# An antibody on the helical face of an ATP-cone protein

The surface this antibody covers is mostly helix, with charged side chains interspersed among small and nonpolar ones. It belongs to an ATP-cone domain-containing protein from unclassified Candidatus Hadarchaeia. All structures and binding effects here are computed rather than measured, and may be mistaken.

Target: MEIRVVKKSGESELFQKEKIVKACIGAGASPEVAQKIADDVAKTVRDQIPTSEIRTAVLERLRAENPALEATYLEHEKAKKKE

Starting antibody Fv: VH: QVQLPESGPRLVKPSETLSLTCSVSGESVNIGSILWTWIRQHPGKGLEWIGNIVGNIKAFYSPSLKTRLTISIDTSKNQFYLRLNSATAADTAVYYCARGIYEYDPSGGSFIYIDVWGQGTTVTVSS VL: DIVMTQSPLSLPVTPGEPASISCRSSQSLLYDDGLNQLDWYLQKPGQSPQLLIYLASNRVSGVPDRFSGSGSGTYFTLKISRVEAEDVGVYYCMQTLELPDTFGQGTKVEIK

The two are predicted to dock like this:
């Protein structure tokens, strides 16, 4: 079953678990932790899920692992906003 | 409670490396949701954010300085550091270390503020 | 980078009178959660800066209630309902929406 996510703009795109893995590694998570978070979040998604809901689920899991991972994720987002 | 004294040479020659230490007391530098921050203030001017480091995970730098700038942590000494290579007169400033906090708003958002500042240390880059 | 512009840059005041400082950003500071990523700091003479207001309008514990912050999007105001001598110093707004975090130029409040 193909799952699509909805961005804040209203645009939709295919759900890609690999984007979650990359984001978690970029926040400093080990590959093993990043894969586990991505797998766990993927179990909770539904067709047309808002990207904001996915983001919240990822942040909660990063914080549970290590609050520094969550803080790094958030600071990295601020750097990416220019683009 | 938490104190952030800065230390390092007051005078740096042009082209040399400006190196500063922030000694953290009252808590561990390795606490997770803290952004250990460097901010500077040029003579007679306002404040400039120059960078931070989140735990011992990742540093973030002002784009104007990032090619010369390194921020690091030593958890065994409970310190974090500023290293600015190739100093010029334009780097003359008061340098502050500071504690940035990510907190969660009850409505579900997150935000950052800087709640503790060091006393500041003046660095002059001159021949 | 987000440019923060304060007005006025110099604000001589008479004790007991109100004061108002404005801060404009080159783009909206409103985050996806509906909160404005703007803070206010005071640097008293000879001291390090200290936080007064976060998220545009929230007073830090211990800051007198004569200080209030307001605004949204690109325009923000810090008001002092009745200026006291201890309020002198340089006031800075700072945005935390995008890196690099950026400050306004500062508003110097002094007794005339």
């Amino acid at each position: 079953m193909e799952i699509r996510v909805v961005k804040k703009s209203g645009e939709s795109e295919l759900f890609q678990k690999e984007k979650i893995v990359k984001a978690c590694i970029g926040a400093g998570a080990s590959p093993e932790v990043a894969q586990k978070i991505a797998d766990d979040v993927a179990k909770t998604v539904r067709d047309q899920i808002p990207t904001s809901e996915i983001r919240t689920a990822v942040l909660e899991r990063l914080r549970a692992e290590n609050p520094a991972l969550e803080a790094t994720y958030l600071e990295h987002e601020k750097a990416k906003k220019k683009e | 409670q938490v104190q952030l004294p800065e230390s390092g040479p007051r005078l740096v020659k042009p082209s040399e490396t400006l190196s500063l230490t922030c000694s953290v007391s009252g808590e561990s530098v390795n606490i997770g949701s803290i952004l250990w921050t460097w901010i500077r203030q040029h003579p007679g001017k306002g404040l400039e954010w120059i960078g931070n480091i989140v735990g011992n995970i990742k540093a973030f730098y002002s784009p104007s300085l990032k090619t010369r700038l390194t921020i690091s942590i030593d958890t065994s000494k409970n310190q974090f550091y500023l290293r600015l290579n190739s100093a010029t007169a334009a780097d003359t400033a008061v340098y502050y270390c500071a504690r940035g906090i990510y907190e969660y708003d009850p409505s579900g958002g997150s935000f950052i503020y800087i709640d503790v500042w060091g006393q500041g240390t003046t660095v002059t880059v001159s021949s | 980078d987000i440019v923060m512009t304060q007005s006025p840059l110099s604000l001589p005041v008479t004790p007991g009178e109100p004061a108002s400082i404005s801060c404009r950003s080159s783009q909206s500071l409103l985050y996806d959660d509906g909160l404005n990523q703007l803070d206010w700091y005071l640097q008293k003479p000879g001291q390090s800066p200290q936080l007064l207001i976060y998220l545009a309008s929230n007073r830090v514990s211990g800051v007198p209630d004569r200080f209030s912050g307001s605004g949204s999007g690109t325009y923000f105001t810090l008001k002092i309902s009745r200026v006291e001598a201890e309020d002198v110093g340089v006031y800075y707004c700072m945005q935390t929406l995008e890196l690099p975090d950026t400050f306004g130029q500062g508003t110097k409040v002094e007794i005339k």

Numbering is sequential along each chain. Antibody residues are marked heavy or light; all others belong to the target. Each round makes two swaps in the reference, the best design so far.

## The loops around Glu75

Round 1 changes heavy Ser110 to Tyr and light Leu99 to Tyr. The serine grazes Leu74, while the leucine rests on Glu75, Lys78 and Ala79 and shares a backbone hydrogen bond with Lys78. Predicted engagement of the target wanes. Heavy Tyr110 packs against Leu74 and light Tyr99 hydrogen-bonds to Glu75, but the backbone bond disappears, as does the bond from heavy Asn52 to Glu75. The rings may displace better contacts than they supply.

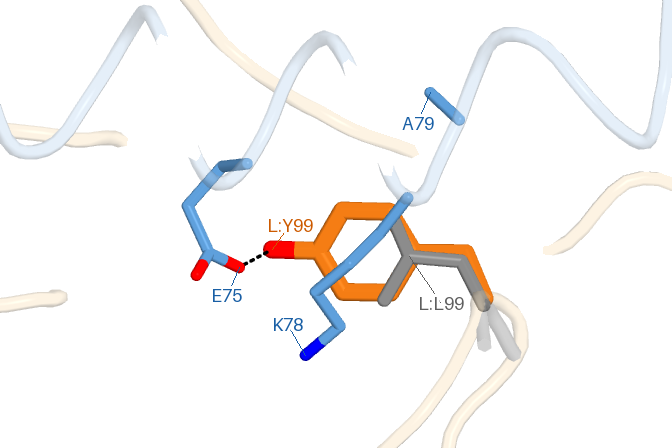
Light Leu99 to Tyr beside Glu75, Lys78 and Ala79, with the old side chain gray, the new one orange and target residues blue. Only one of the repeated predictions is pictured each time, with dashes for its possible hydrogen bonds; the description keeps to bonds found in a majority of the models.

Round 2 changes heavy Phe60 to Tyr and light Thr96 to Arg. The phenylalanine lies against Thr72, Glu75 and His76; the threonine's backbone bonds to Lys78. Taken together, the swaps appear to disfavor predicted binding. Light Arg96 keeps the backbone bond, but heavy Tyr60 trades Thr72 for Ala79, and heavy Lys58 loses its hydrogen bond to His76. The added hydroxyl may shift the ring's seating.

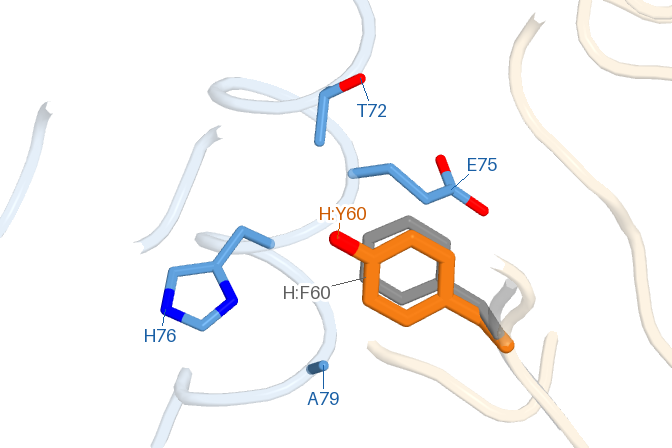
Heavy Phe60 to Tyr with Thr72, Glu75, His76 and Ala79.

Round 3 changes heavy Ser33 to Asn and heavy Tyr102 to Thr. The serine brushes Pro67 and Ala71; the tyrosine contacts Ala71 and Leu74 and hydrogen-bonds to Glu75. As I read the prediction, this is a gain for binding, and both swaps enter the reference. Heavy Asn33 remains peripheral and heavy Thr102 keeps only Leu74, yet new hydrogen bonds join heavy Gly32 to Ala68 and heavy Ser110 to Glu70. Removing the ring may let neighboring loops settle, though neither swap is tested alone.

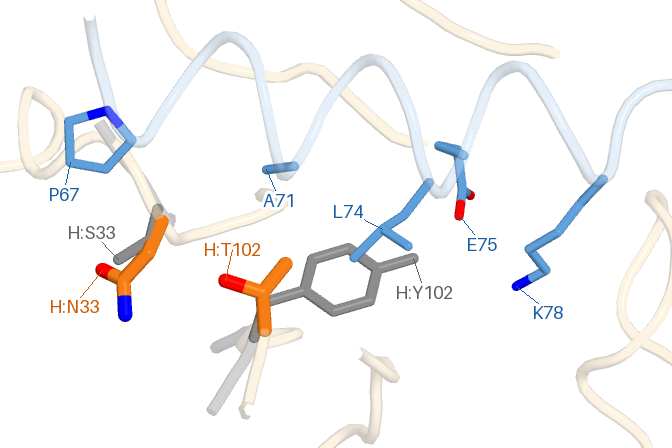
Heavy Tyr102 to Thr and heavy Ser33 to Asn near Pro67, Ala71, Leu74 and Glu75.

Round 4 changes heavy Ile112, which sits against Leu74, to Trp, and light Leu99, on Glu75, Lys78 and Ala79, to Phe. The modelled interface is plausibly far less stable, and no reliable binding arrangement emerges. Both swaps put rings where aliphatic side chains meet the helix, so crowding is a reasonable guess.

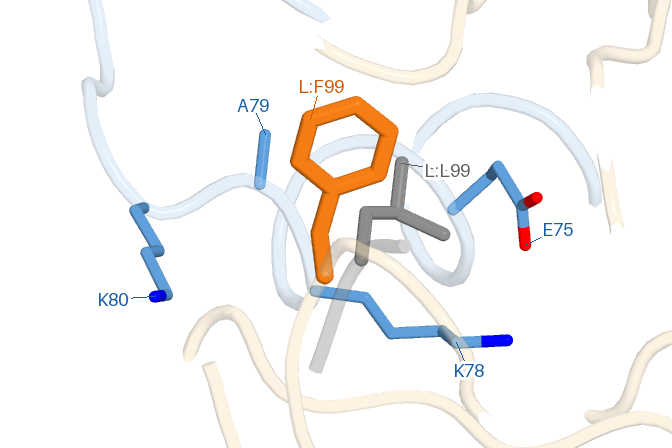
Light Leu99 to Phe, placed on the reference pose near Glu75, Lys78 and Ala79.

Round 5 changes light Gly34 to Ser and light Asp101 to Val. The glycine skims Lys8; the aspartate forms a salt bridge with Lys78 but lies near the like-charged Glu75. The predicted verdict is destabilizing for binding. Neither new residue holds a steady contact, and the bond from heavy Gly32 to Ala68 goes. The salt bridge is probably worth more than the repulsion costs.

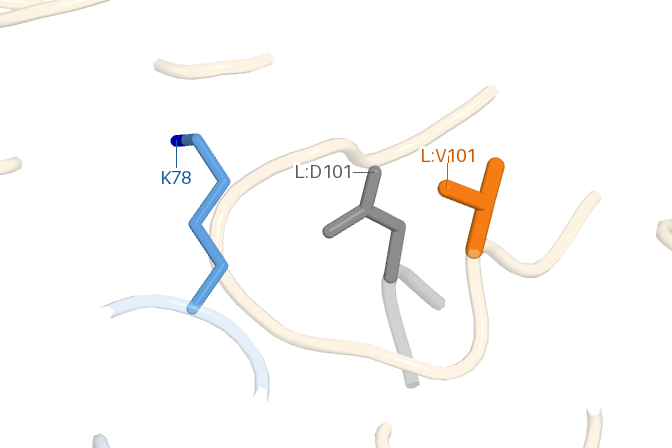
Light Asp101 to Val with Lys78.

## The edge at Arg63 and Glu70

Round 6 changes heavy Tyr104, which leans on Arg63, to Glu, and light Gly34, at the fringe of Lys8, to Asp. Predicted engagement persists essentially unchanged. Heavy Glu104 forms a salt bridge with Arg63 but also approaches Glu70, so attraction and repulsion may cancel. Light Asp34 remains marginal.

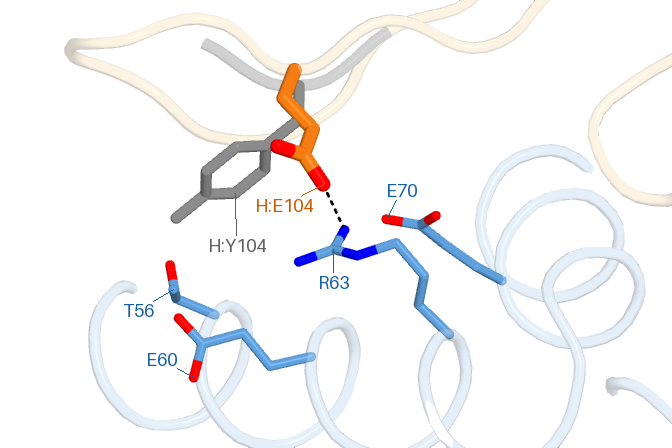
Heavy Tyr104 to Glu among Thr56, Glu60, Arg63 and Glu70.

Round 7 changes heavy Gly55, which has no steady contact, to Val, and heavy Tyr104, still against Arg63, to Asn. Together they appear to favor predicted binding, and both join the reference. Heavy Asn104 hydrogen-bonds to Arg63 and Glu70; a neutral amide can both accept and donate, which suits oppositely charged neighbors. Heavy Val55 just reaches Ala68, and heavy Val54 regains contact with Ala71. Either swap could be responsible.

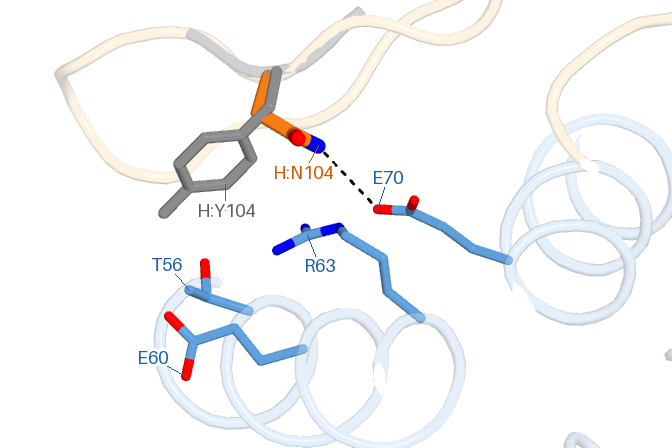
Heavy Tyr104 to Asn among Thr56, Glu60, Arg63 and Glu70.

Round 8 changes heavy Asn104, bonded to Arg63 and Glu70, to Ser, and light Leu97, which grazes Lys78, to Asn. To my eye, the prediction is a non-event for binding. Heavy Ser104 keeps only the Arg63 bond, while light Asn97 hydrogen-bonds to Lys81, perhaps compensating.

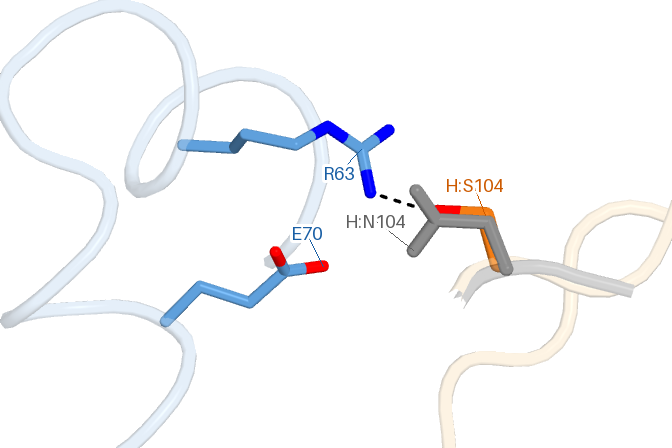
Heavy Asn104 to Ser with Arg63 and Glu70.

Round 9 revisits those contacts, changing heavy Asn104 to Lys and light Leu97 to Phe. The modelled interface is plausibly as stable as before. Heavy Lys104 abandons both partners for a salt bridge with Glu60, and light Phe97 packs against Lys81 and bonds to it through the backbone. This edge apparently offers alternative partners of similar value.

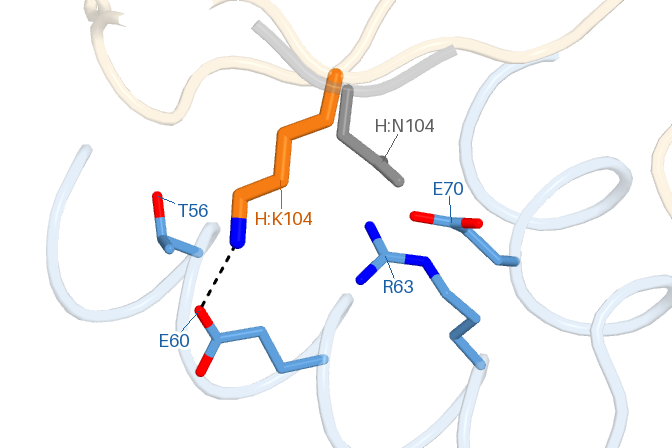
Heavy Asn104 to Lys among Thr56, Glu60, Arg63 and Glu70.

Round 10 changes heavy Asn104, between Arg63 and Glu70, to Asp, and light Asp32, which rests on Lys8, to Gly. The computed verdict is strongly destabilizing, with no dependable placement on the target. Aspartate could repel Glu70, but glutamate is tolerated here in round 6, so charge alone is a weak explanation. Glycine may instead loosen the light-chain loop.

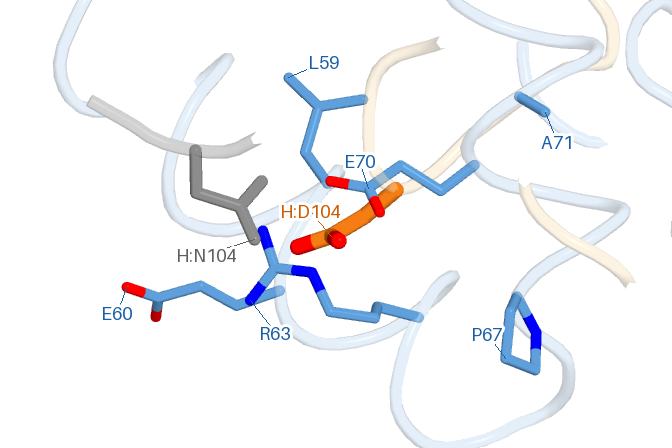
Heavy Asn104 to Asp, placed on the reference pose near Glu60, Arg63 and Glu70.

## The loops over Leu74 and Arg55

Round 11 changes heavy Phe60 to Ile and heavy Ser110 to Arg. The ring covers Thr72, Glu75 and His76; the serine bonds to Glu70 and touches Leu74. Predicted engagement wanes sharply, leaving the complex unresolved. Isoleucine may not replace the ring's broad surface, and arginine may not fit the serine's space.

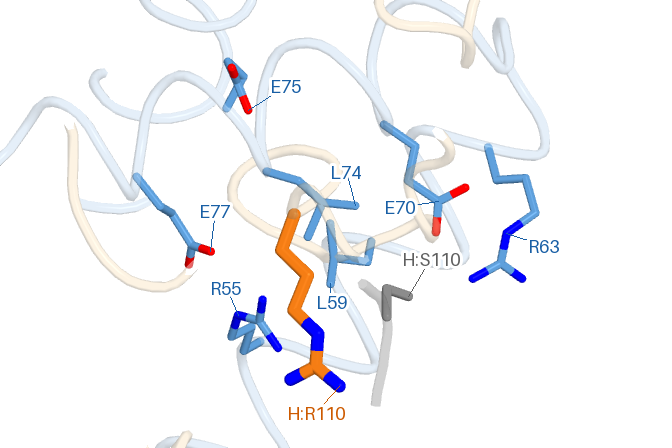
Heavy Ser110 to Arg, placed on the reference pose near Arg55, Arg63, Glu70 and Leu74.

Round 12 changes heavy Asn104, the partner of Arg63 and Glu70, to Gln, and heavy Ile112, on Leu74, to Leu. The pair appears binding-neutral in the model. Heavy Gln104 packs along Arg63 and still bonds to Glu70, while heavy Leu112 touches Leu74 and Glu75. Both swaps preserve side-chain chemistry, which probably explains the tolerance.

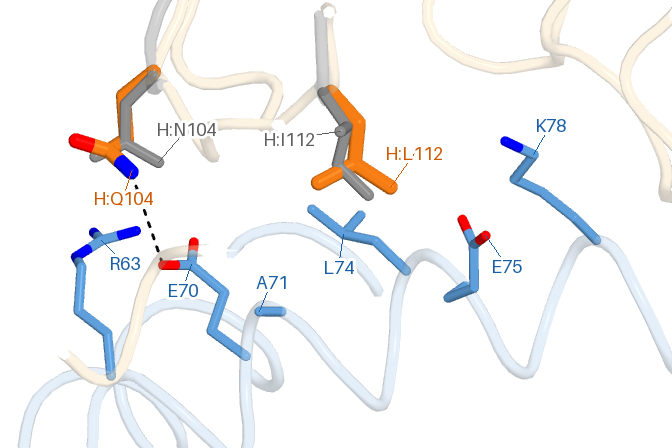
Heavy Ile112 to Leu and heavy Asn104 to Gln near Arg63, Glu70, Leu74 and Glu75.

Round 13 changes heavy Asn104, with those same partners, to His, and light Asp33, salt-bridged to Arg55, to Tyr. I read the predicted effect on binding as negligible. Heavy His104 keeps both hydrogen bonds, and light Tyr33 bonds to Thr56 and the Ser52 backbone. Light Asp32 leaves Lys8 and takes over the Arg55 salt bridge, suggesting that a neighboring acid can stand in.

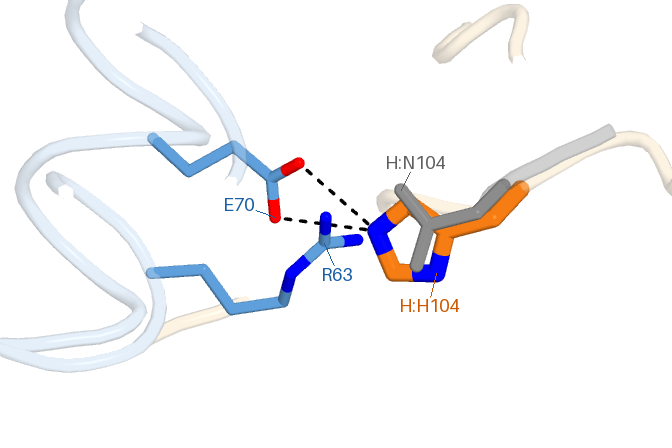
Heavy Asn104 to His with Arg63 and Glu70.

Round 14 changes light Asp32, against Lys8, to Tyr, and light Leu99, across Glu75, Lys78 and Ala79, to Glu. The modelled interface is plausibly much less stable, and no convincing pose is found. Glutamate would add negative charge beside Glu75 and light Asp101. As in round 10, light Asp32 is also lost, so it may matter more than its modest contact suggests.

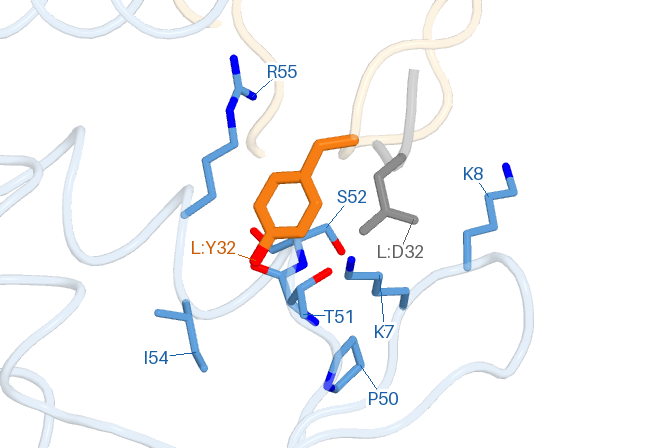
Light Asp32 to Tyr, placed on the reference pose near Lys8, Ser52 and Arg55.

Round 15 changes heavy Phe111, which brushes Leu74, to Asp, and light Asp101, paired with Lys78, to Trp. The predicted verdict is severely destabilizing, and the antibody cannot be placed with confidence. Likely costs include a charge beside nonpolar Leu74 and a bulky ring in place of the salt bridge.

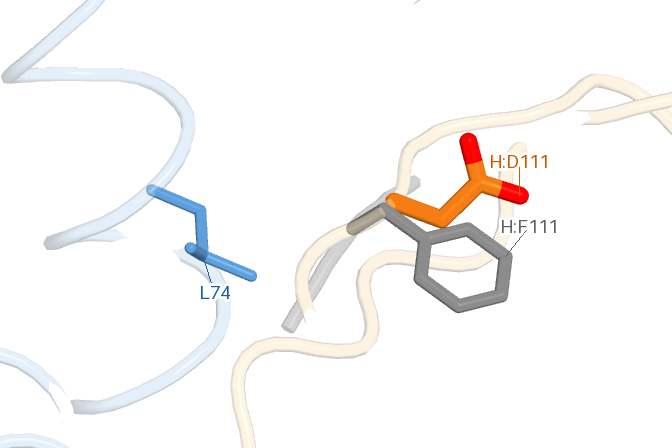
Heavy Phe111 to Asp, placed on the reference pose near Leu74.

Round 16 changes heavy Gly32 to Lys and heavy Gly108 to Thr. The first glycine skims Pro67, Ala68 and Ala71; the second bonds through its backbone to Thr56. Computed engagement falls steeply, with no trustworthy pose. Glycine permits close approach and unusual backbone angles, and one or both sites may need that freedom.

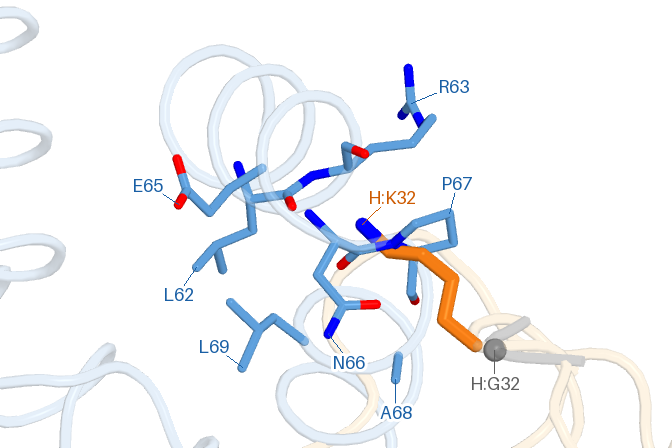
Heavy Gly32 to Lys, placed on the reference pose near Arg63, Pro67 and Ala68.

## The light chain along Glu77 and Lys78

Round 17 changes light Tyr31 to Trp and light Leu99 to Ile. The tyrosine hydrogen-bonds to Arg55 and Glu77; the leucine holds Glu75, Lys78 and Ala79. Together the swaps appear neutral for predicted binding. Light Ile99 reproduces the leucine's contacts, backbone bond included. Light Trp31 packs against Arg55, Glu77 and Lys81, perhaps making up in surface for the lost hydrogen bonds.

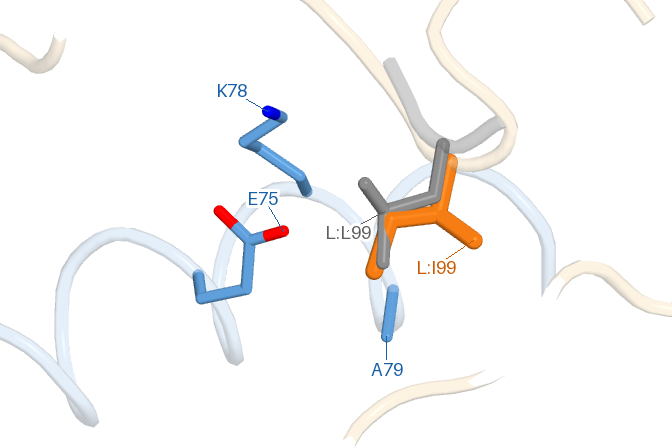
Light Leu99 to Ile with Glu75, Lys78 and Ala79.

Round 18 changes heavy Phe111, at the margin of Leu74, to His, and light Leu99, in its usual seat, to Phe. As I see it, this is a predicted loss for binding. Heavy His111 stays marginal, while light Phe99 keeps the backbone bond but loses Ala79, hinting at a poorer fit. Since a pose survives with this phenylalanine, heavy Trp112 probably contributes to the larger loss in round 4.

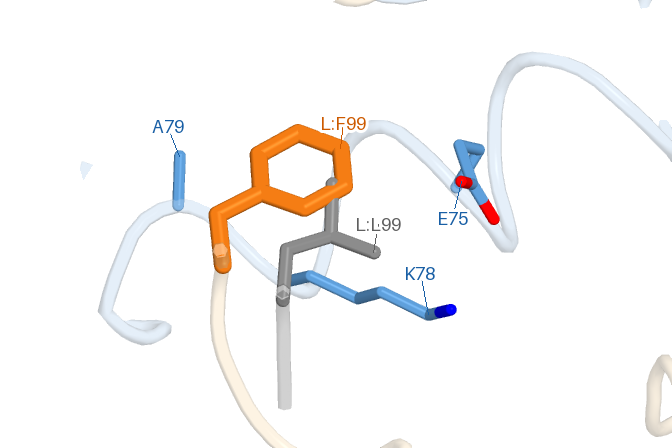
Light Leu99 to Phe with Glu75, Lys78 and Ala79.

## What the target wants from a binder

The best design overall comes from round 7. It carries heavy Ser33 to Asn, Gly55 to Val, Tyr102 to Thr and Tyr104 to Asn, and is predicted to bind better than the start, with a confidently modelled interface.

Final design: VH: QVQLPESGPRLVKPSETLSLTCSVSGESVNIGNILWTWIRQHPGKGLEWIGNIVVNIKAFYSPSLKTRLTISIDTSKNQFYLRLNSATAADTAVYYCARGITENDPSGGSFIYIDVWGQGTTVTVSS VL: DIVMTQSPLSLPVTPGEPASISCRSSQSLLYDDGLNQLDWYLQKPGQSPQLLIYLASNRVSGVPDRFSGSGSGTYFTLKISRVEAEDVGVYYCMQTLELPDTFGQGTKVEIK

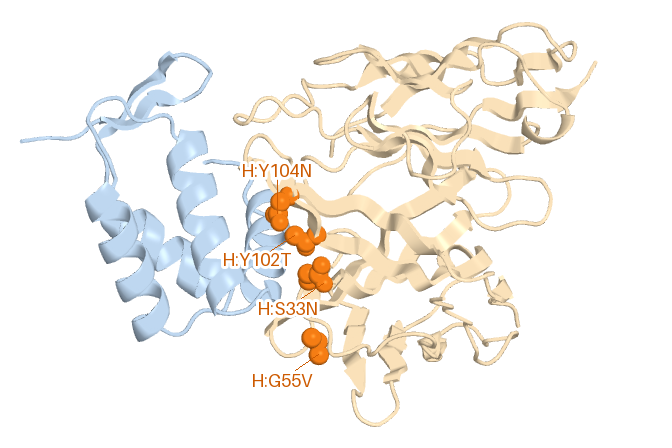
The whole final complex, with the target pale blue, the binder pale orange and side chains that differ from the start as orange spheres.

Along the helix from Ala68 to Ala79, the predictions favor closely fitting nonpolar side chains: Phe at heavy 60, and Leu or Ile at heavy 112 and light 99. Heavy Leu35, Val54 and Ile57 add packing, and heavy Asn52 bonds to Glu75. Small residues appear to suit the nearby loops, including Thr at heavy 102, Ser at heavy 110 and Gly at heavy 32 and 108.

On the charged flanks, the predictions favor keeping light Asp101 for Lys78, light Asp32 near Lys8, an acid within reach of Arg55 and an aromatic ring at light 31. Heavy 104 is permissive: Asn links Arg63 and Glu70, but variants with Ser, Lys, Gln or His fare about as well.

The predictions discourage rings at light 99, extra bulk at heavy 110 and 112, and replacing heavy Phe111 or the close-lying glycines at heavy 32 and 108. Because every swap comes with a partner, each of these preferences is an inference from pairs.